Student: The target is a DNA-binding helix-turn-helix protein: MKEKNYAKLRGRTIEKGMSQKDVAKQIGMSETTYSLKLNGRYPFKQSEMQKIINLLSIPVDEIGSYFFTQKV

The starting nanobody, numbered sequentially along its chain: QVQLQESGGGLVQPGGSLRLSCAASGSISSIFGMGWYRQAPGKQRELVAAIYLGVLPGYADSVKGRFTISRDNAKNTVYLQMNSLKPEDTAVYYCTAFLTSSAEQYWGQGTQVTVSS

The two are predicted to dock like this:
């Protein structure tokens, strides 16, 4: 089971004045499915990451820290 | 695993141009994004440019209008066209790739760019 909970995404959502329900609706996903992905149960697809990046105006230089683990 | 091979670095006079290339190889199934970071002596590694699927390319303010990033998805290769080079562009330039399936970011070994008279 994956332990990733996407703390930066959760924080950015609040900063933008949105709920998890709001984000799920805007990207065309059920709130239940979005919650499962935020809890690390399922991976985000490329199209889902693209939609979230655009919706939350995530700066290009921060995309890696929102979604990816750095390999050393 | 994934390996990134940079090329195209070198020594160039101020005002000159270089084109960096970086090819990804190995166990790659899908790459969400690729990009370039640089690190000058005594400084922290900083973003130069990045390109993600379905997202407009992003650039550091210091290189906007001078550098252009592009990507050949069929070759898993990213390019950085660097024009109007300045001494402050002197750094080791690192290629990076963001793999979707593993949610992992990989780095290349770096290529030196030196802008000097």
């Amino acid at each position: 089971m994956k332990e990733k909970n996407y703390a930066k995404l959760r924080g950015r959502t609040i900063e933008k004045g949105m709920s998890q329900k709001d984000v799920a609706k805007q990207i065309g996903m059920s709130e239940t499915t979005y919650s499962l992905k935020l809890n690390g149960r399922y991976p985000f697809k490329q199209s889902e990451m693209q939609k979230i990046i655009n919706l939350l105006s995530i700066p290009v230089d921060e995309i890696g820290s929102y979604f990816f683990t750095q390999k050393v | 695993q994934v390996q990134l091979q940079e090329s195209g670095g070198g020594l160039v006079q101020p005002g000159g141009s270089l084109r960096l290339s970086c090819a990804a190889s190995g166990s790659i199934s899908s790459i969400f994004g690729m990009g370039w970071y640089r690190q000058a002596p005594g400084k922290q590694r900083e973003l130069v440019a990045a390109i993600y699927l379905g997202v407009l390319p992003g650039y550091a303010d210091s290189v906007k209008g001078r550098f252009t990033i592009s990507r050949d998805n069929a070759k898993n290769t990213v390019y950085l066209q660097m024009n109007s080079l300045k001494p402050e562009d002197t750094a080791v330039y690192y290629c990076t790739a963001f793999l979707t399936s593993s949610a992992e970011q990989y780095w290349g070994q770096g290529t030196q760019v030196t802008v000097s008279s």

All structures and outcomes here come from computation, and none has been verified by measurement.

Claim: tryptophan in place of the binder's Ala103, in CDR3, makes a better binder. Agree or disagree?

Tutor: Disagree; it is predicted to bind worse. Ala103 forms a backbone-to-backbone hydrogen bond with the target's Thr69. The mutant has no reliable docked position, perhaps because the bulky ring cannot fit where the chains meet.

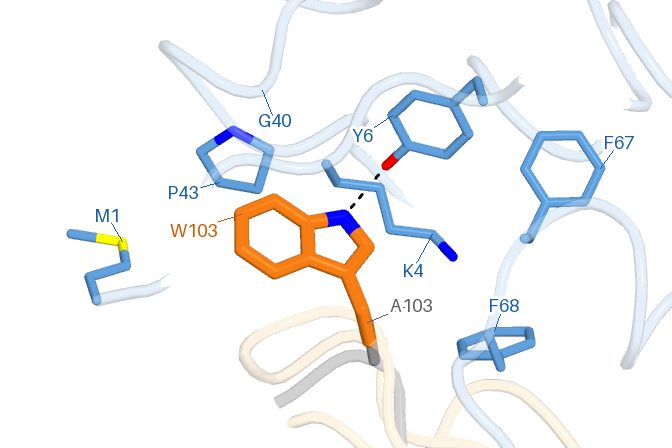
Tryptophan in place of Ala103 near the target's Lys4, Tyr6 and Phe67, with the old side chain gray, the new orange and target residues blue. Only one of the repeated predictions is pictured each time, with dashes for its possible hydrogen bonds; the discussion ignores those that don't recur across predictions.

Student: Is the binder improved by arginine in place of Tyr106, in CDR3?

Tutor: It appears not; predicted binding is about the same. Tyrosine rests against the target's Lys71, while arginine finds no lasting partner. Contacts appearing in CDR1 and CDR2 may compensate. The starting design remains the template.

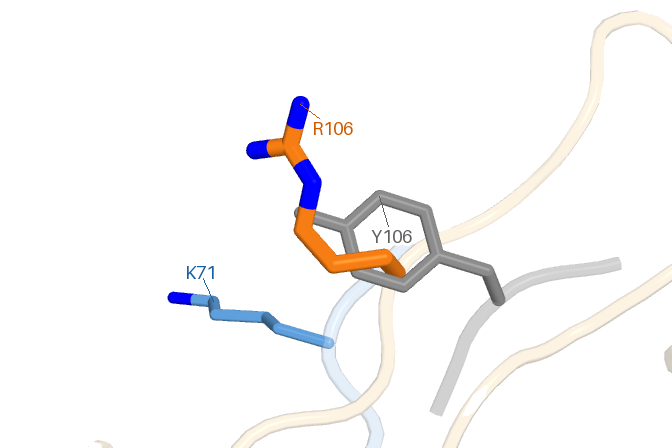
Arginine in place of Tyr106, with the target's Lys71.

Student: Is binding better with aspartate in place of Gly58, in CDR2, or not?

Tutor: Not. It's predicted to be worse. Glycine only grazes the target's Val60, and the mutant cannot be placed with confidence. Aspartate may be poorly suited beside that hydrophobic residue and the target's acidic Asp61.

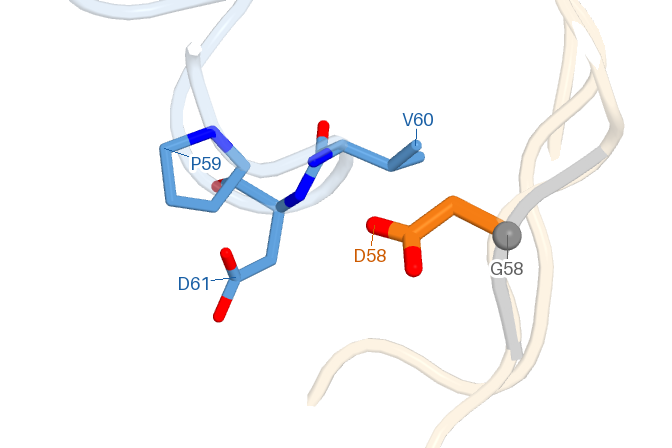
Aspartate in place of Gly58, overlaid on the template's pose near the target's Val60 and Asp61.

Student: With lysine in place of Phe32, in CDR1, how does the mutant compare?

Tutor: It is expected to bind worse than the template. The ring lies against the target's Gln46, Met49, Ile53 and Phe68. With lysine the docking becomes uncertain, plausibly because a charged chain replaces a ring on a largely greasy patch.

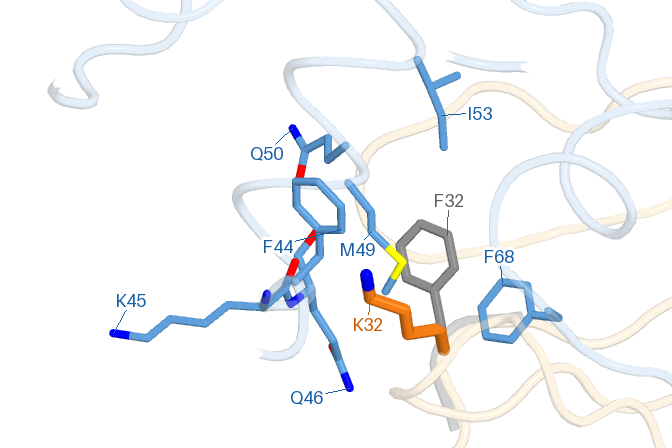
Lysine in place of Phe32, overlaid on the template's pose near the target's Met49, Ile53 and Phe68.

Student: Does phenylalanine in place of Val55, in CDR2, loosen the hold on the target?

Tutor: No, the modelled hold becomes firmer. Valine hardly reaches the target's Gln50 and Ile53, whereas phenylalanine sits against both and Asn54, probably covering more of that helix. The binder's Ile31, Tyr52 and Thr100 also gain contacts. This mutant becomes the template.

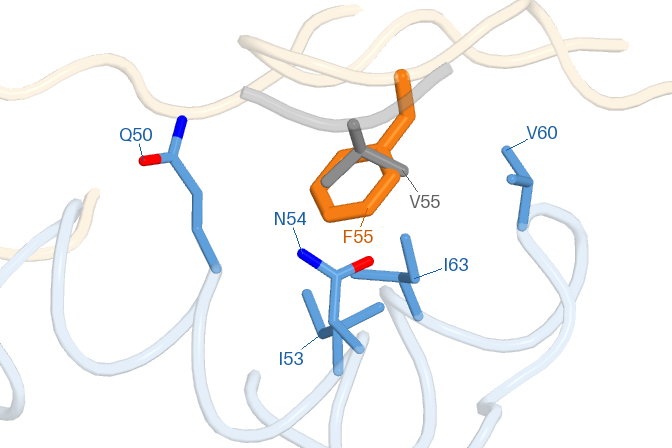
Phenylalanine in place of Val55, with the target's Gln50, Ile53 and Asn54.

Student: Is isoleucine in place of Phe98, in CDR3, a downgrade?

Tutor: Yes, a large predicted downgrade. Phe98 presses on the target's Gly64 and Phe68, and isoleucine leaves no dependable pose. Glycine's lack of a side chain lets a flat ring lie close, which a branched chain probably cannot imitate.

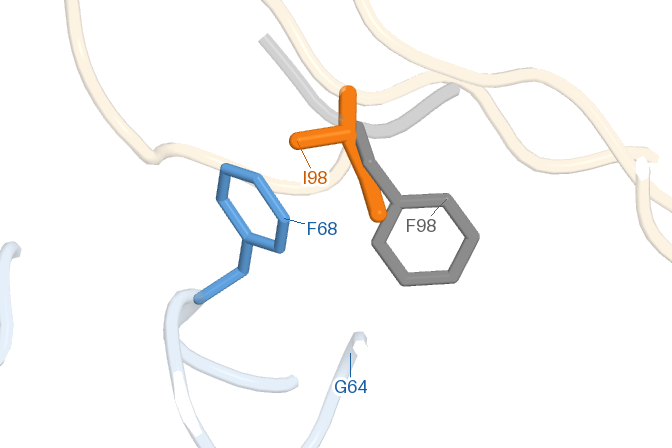
Isoleucine in place of Phe98, with the target's Gly64 and Phe68.

Student: Claim: leucine in place of Phe32 beats the template. Agree or disagree?

Tutor: Disagree; predicted binding is far worse. The ring here spans the target's Gln46, Met49, Gln50, Ile53 and Phe68, and the mutant has no convincing placement. Leucine is hydrophobic too, so size and shape seem to matter as well.

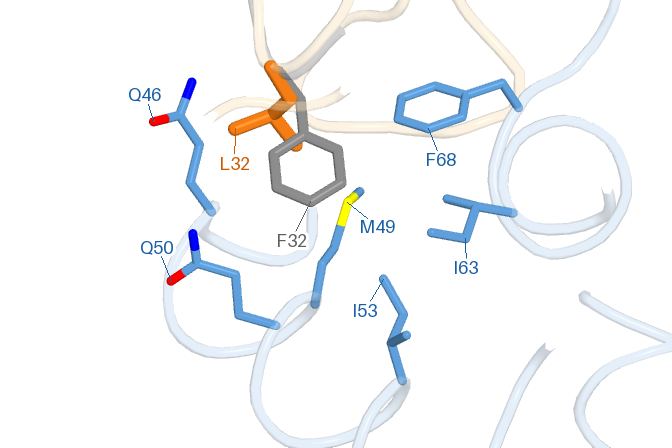
Leucine in place of Phe32, overlaid on the template's pose near the target's Met49, Ile53 and Phe68.

Student: Does alanine in place of Gln105, in CDR3, improve the binder?

Tutor: It appears so, by the prediction. Alanine keeps the backbone hydrogen bond with the target's Thr69 and the packing on Gln70. The target's Lys71 loses its backbone bond to this position and its contact with the binder's Tyr106, so the contacts don't explain the gain. Ala105 joins the template.

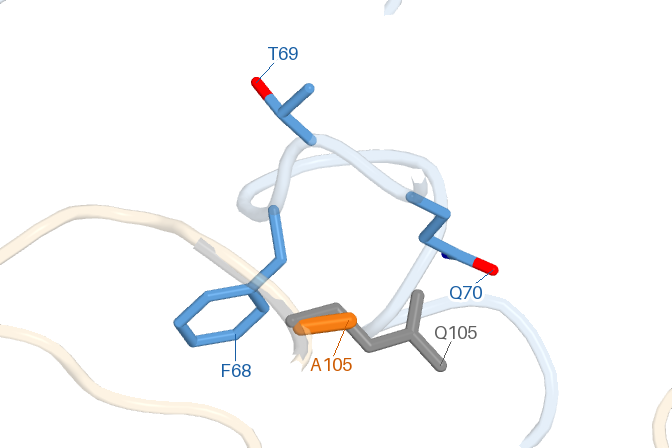
Alanine in place of Gln105, with the target's Thr69 and Gln70.

Student: Is binding better with glycine in place of Ala103, or not?

Tutor: Not. It's computed to be worse. The backbone bond with the target's Thr69 survives, but alanine's contact with the target's Lys4 goes, and glycine may loosen the loop. With tryptophan also unfavorable, a small side chain seems to fit best.

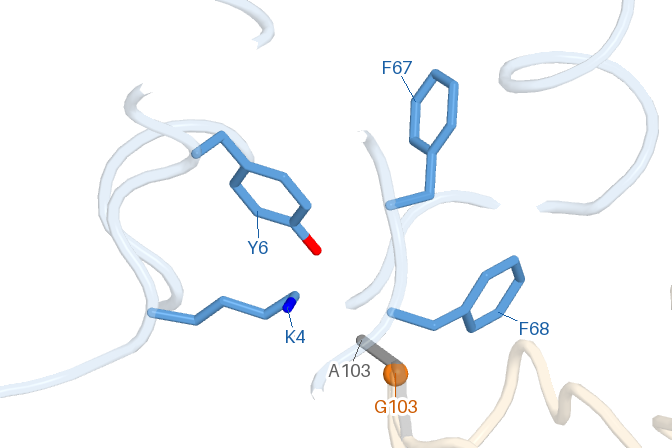
Glycine in place of Ala103, with the target's Lys4, Tyr6 and Phe67.

Student: How does tyrosine in place of Phe98 compare with the template?

Tutor: Its predicted binding is far worse. The ring still meets the target's Gly64 and Phe68, and the binder's Trp107 gains contact with the target's Val72. The contacts don't account for the drop; the added hydroxyl may be crowded or buried without a partner.

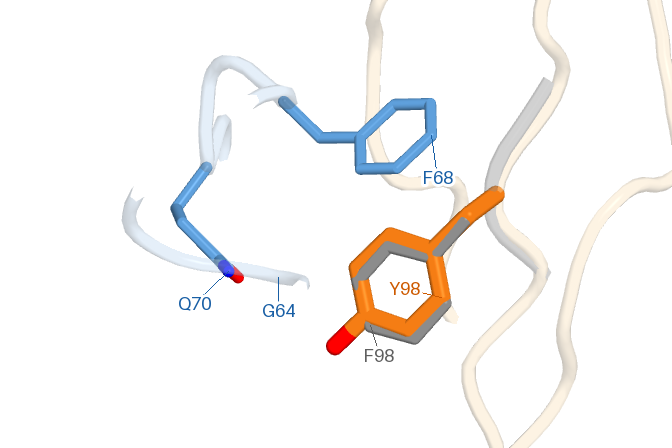
Tyrosine in place of Phe98, with the target's Gly64, Phe68 and Gln70.

Student: Does alanine in place of Gly54, in CDR2, weaken the hold?

Tutor: Yes, the expected hold is greatly reduced. Both residues just brush the target's Gln50, so the contacts offer no explanation. The loop may need a backbone shape that only glycine adopts easily.

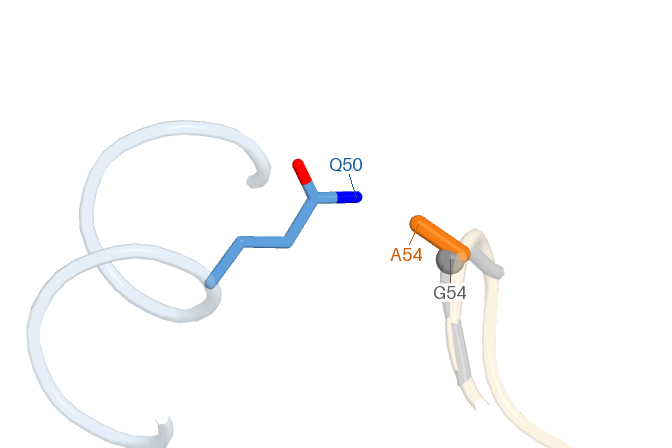
Alanine in place of Gly54, with the target's Gln50.

Student: Should aspartate in place of Ser102, in CDR3, count as a downgrade?

Tutor: No, essentially a lateral move in the predictions. Neither residue keeps a contact with the target, so the charge probably has little to act on. Serine stays.

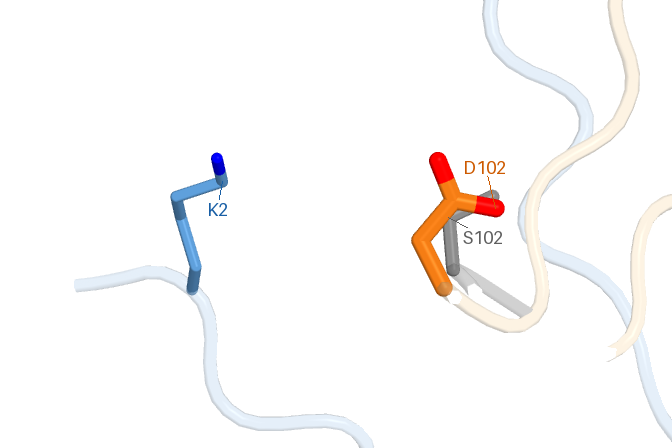
Aspartate in place of Ser102, with the target's Lys2.

Student: Claim: threonine in place of Leu53, in CDR2, together with valine in place of Leu99, in CDR3, gives a better binder. Agree or disagree?

Tutor: Agree, it is predicted to bind better. Like leucine, Thr53 touches the target's Gln46 and hydrogen-bonds to Gln50 through its backbone. Position 99 still only skims the target's Phe68. The binder's Phe55 now reaches the target's Val60, suggesting a subtle resettling. Neither change can be credited alone, and both enter the template.

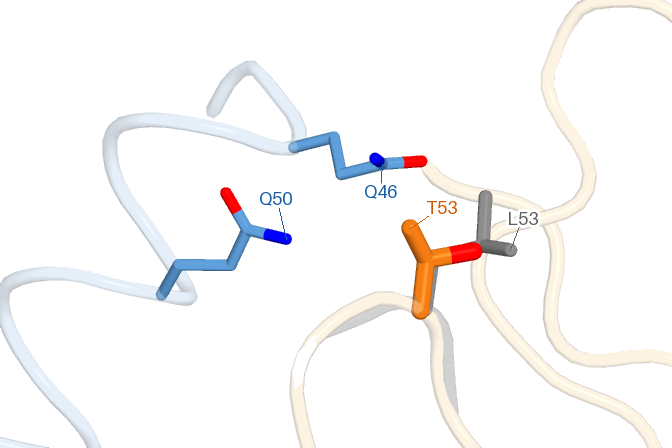
Threonine in place of Leu53, with the target's Gln46 and Gln50.

Student: Is the binder improved by leucine in place of Glu104, in CDR3?

Tutor: It appears not; modelled binding is much the same. Leucine settles against the target's Thr69 and Lys71, which glutamate scarcely touches, and the binder's Ala105 and Tyr106 gain contacts with Lys71. But the binder's Tyr37 and Trp107 lose hydrogen bonds to the target's Gln70 and Lys71, respectively, perhaps cancelling the benefit. Glutamate stays.

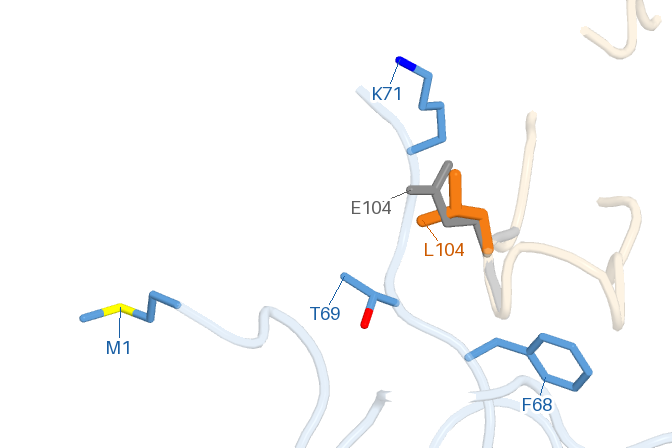
Leucine in place of Glu104, with the target's Phe68, Thr69 and Lys71.

Student: Is binding better with leucine in place of Tyr52, in CDR2, or not?

Tutor: Not. It's predicted to be far worse, despite new CDR3 contacts. Both residues lie against the target's Val60 and Ile63, but only tyrosine hydrogen-bonds to the backbone of Gly64. The hydroxyl, the ring or both probably matter.

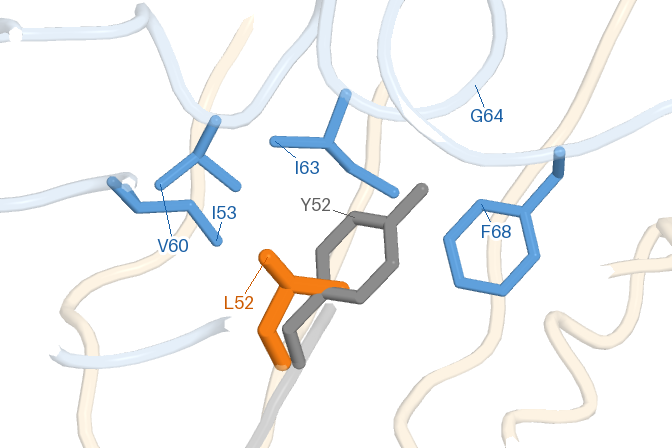
Leucine in place of Tyr52, with the target's Val60, Ile63 and Gly64.

Student: With tyrosine in place of Phe98 and glycine in place of Ala103 together, how does the mutant compare?

Tutor: It is expected to bind worse than the template. Tyr98 stays on the target's Gly64 and Phe68. Gly103 keeps its bond with the target's Thr69 and trades packing on Lys4 for a backbone hydrogen bond, while the binder's Tyr37 loses its bond to the target's Gln70. Each change was also unfavorable alone on the previous template.

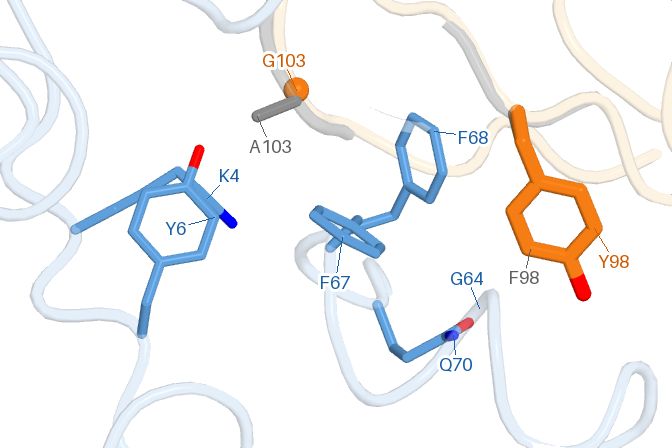
Tyrosine in place of Phe98 and glycine in place of Ala103, with the target's Lys4, Gly64 and Phe68.

Student: On the current template, does leucine in place of Phe32 reduce the hold?

Tutor: Yes, the predicted hold falls sharply. Leucine keeps the target's Gln46, Met49, Gln50 and Phe68 but misses Ile53. The binder's Thr53 and Phe55 also lose contact with the target's Gln46 and Val60, respectively. Gains around CDR3 don't make up for it, suggesting the full ring helps seat the neighboring CDR2.

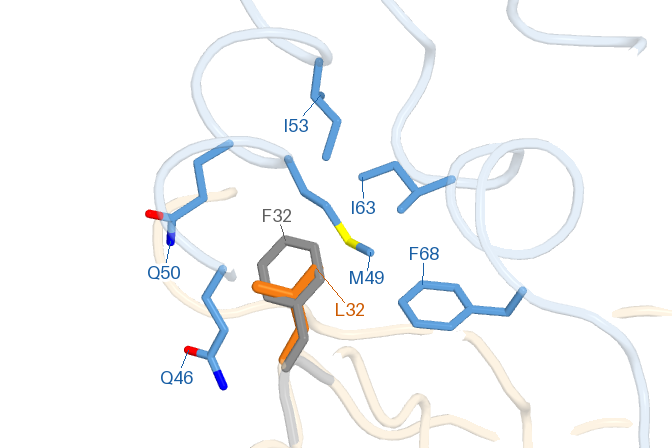
Leucine in place of Phe32, with the target's Met49, Ile53 and Phe68.

Student: Which design is best overall, and what does this target want?

Tutor: The best carries Thr53, Phe55, Val99 and Ala105, and is predicted to bind far better than the start, with a confidently modelled interface: QVQLQESGGGLVQPGGSLRLSCAASGSISSIFGMGWYRQAPGKQRELVAAIYTGFLPGYADSVKGRFTISRDNAKNTVYLQMNSLKPEDTAVYYCTAFVTSSAEAYWGQGTQVTVSS

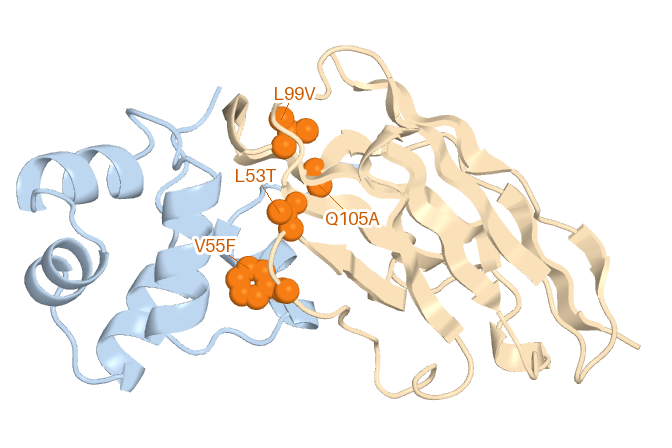
The final complex, with the target pale blue, the binder pale orange and the changed side chains as orange spheres.

The predictions favor aromatic rings against the target's helices: Phe32 on Met49, Ile53 and Phe68; Tyr52 on Val60 and Ile63, bonded to Gly64; Phe55 along Gln50, Ile53 and Asn54; and Phe98 over Gly64 and Phe68.

They also favor alanine at binder positions 103 and 105, whose backbones pair with the target's Thr69, and glycine at 54 and 58. The framework contributes Leu47 against the target's Asp61, and Tyr37 and Trp107 along the target's tail. Binder positions 102, 104 and 106 tolerate the changes tried, without benefit.

They disfavor aliphatic replacements for the rings at 32, 52 and 98, a hydroxyl at 98, lysine at 32, aspartate at 58, even a methyl at 54, and either a bulky or an absent side chain at 103.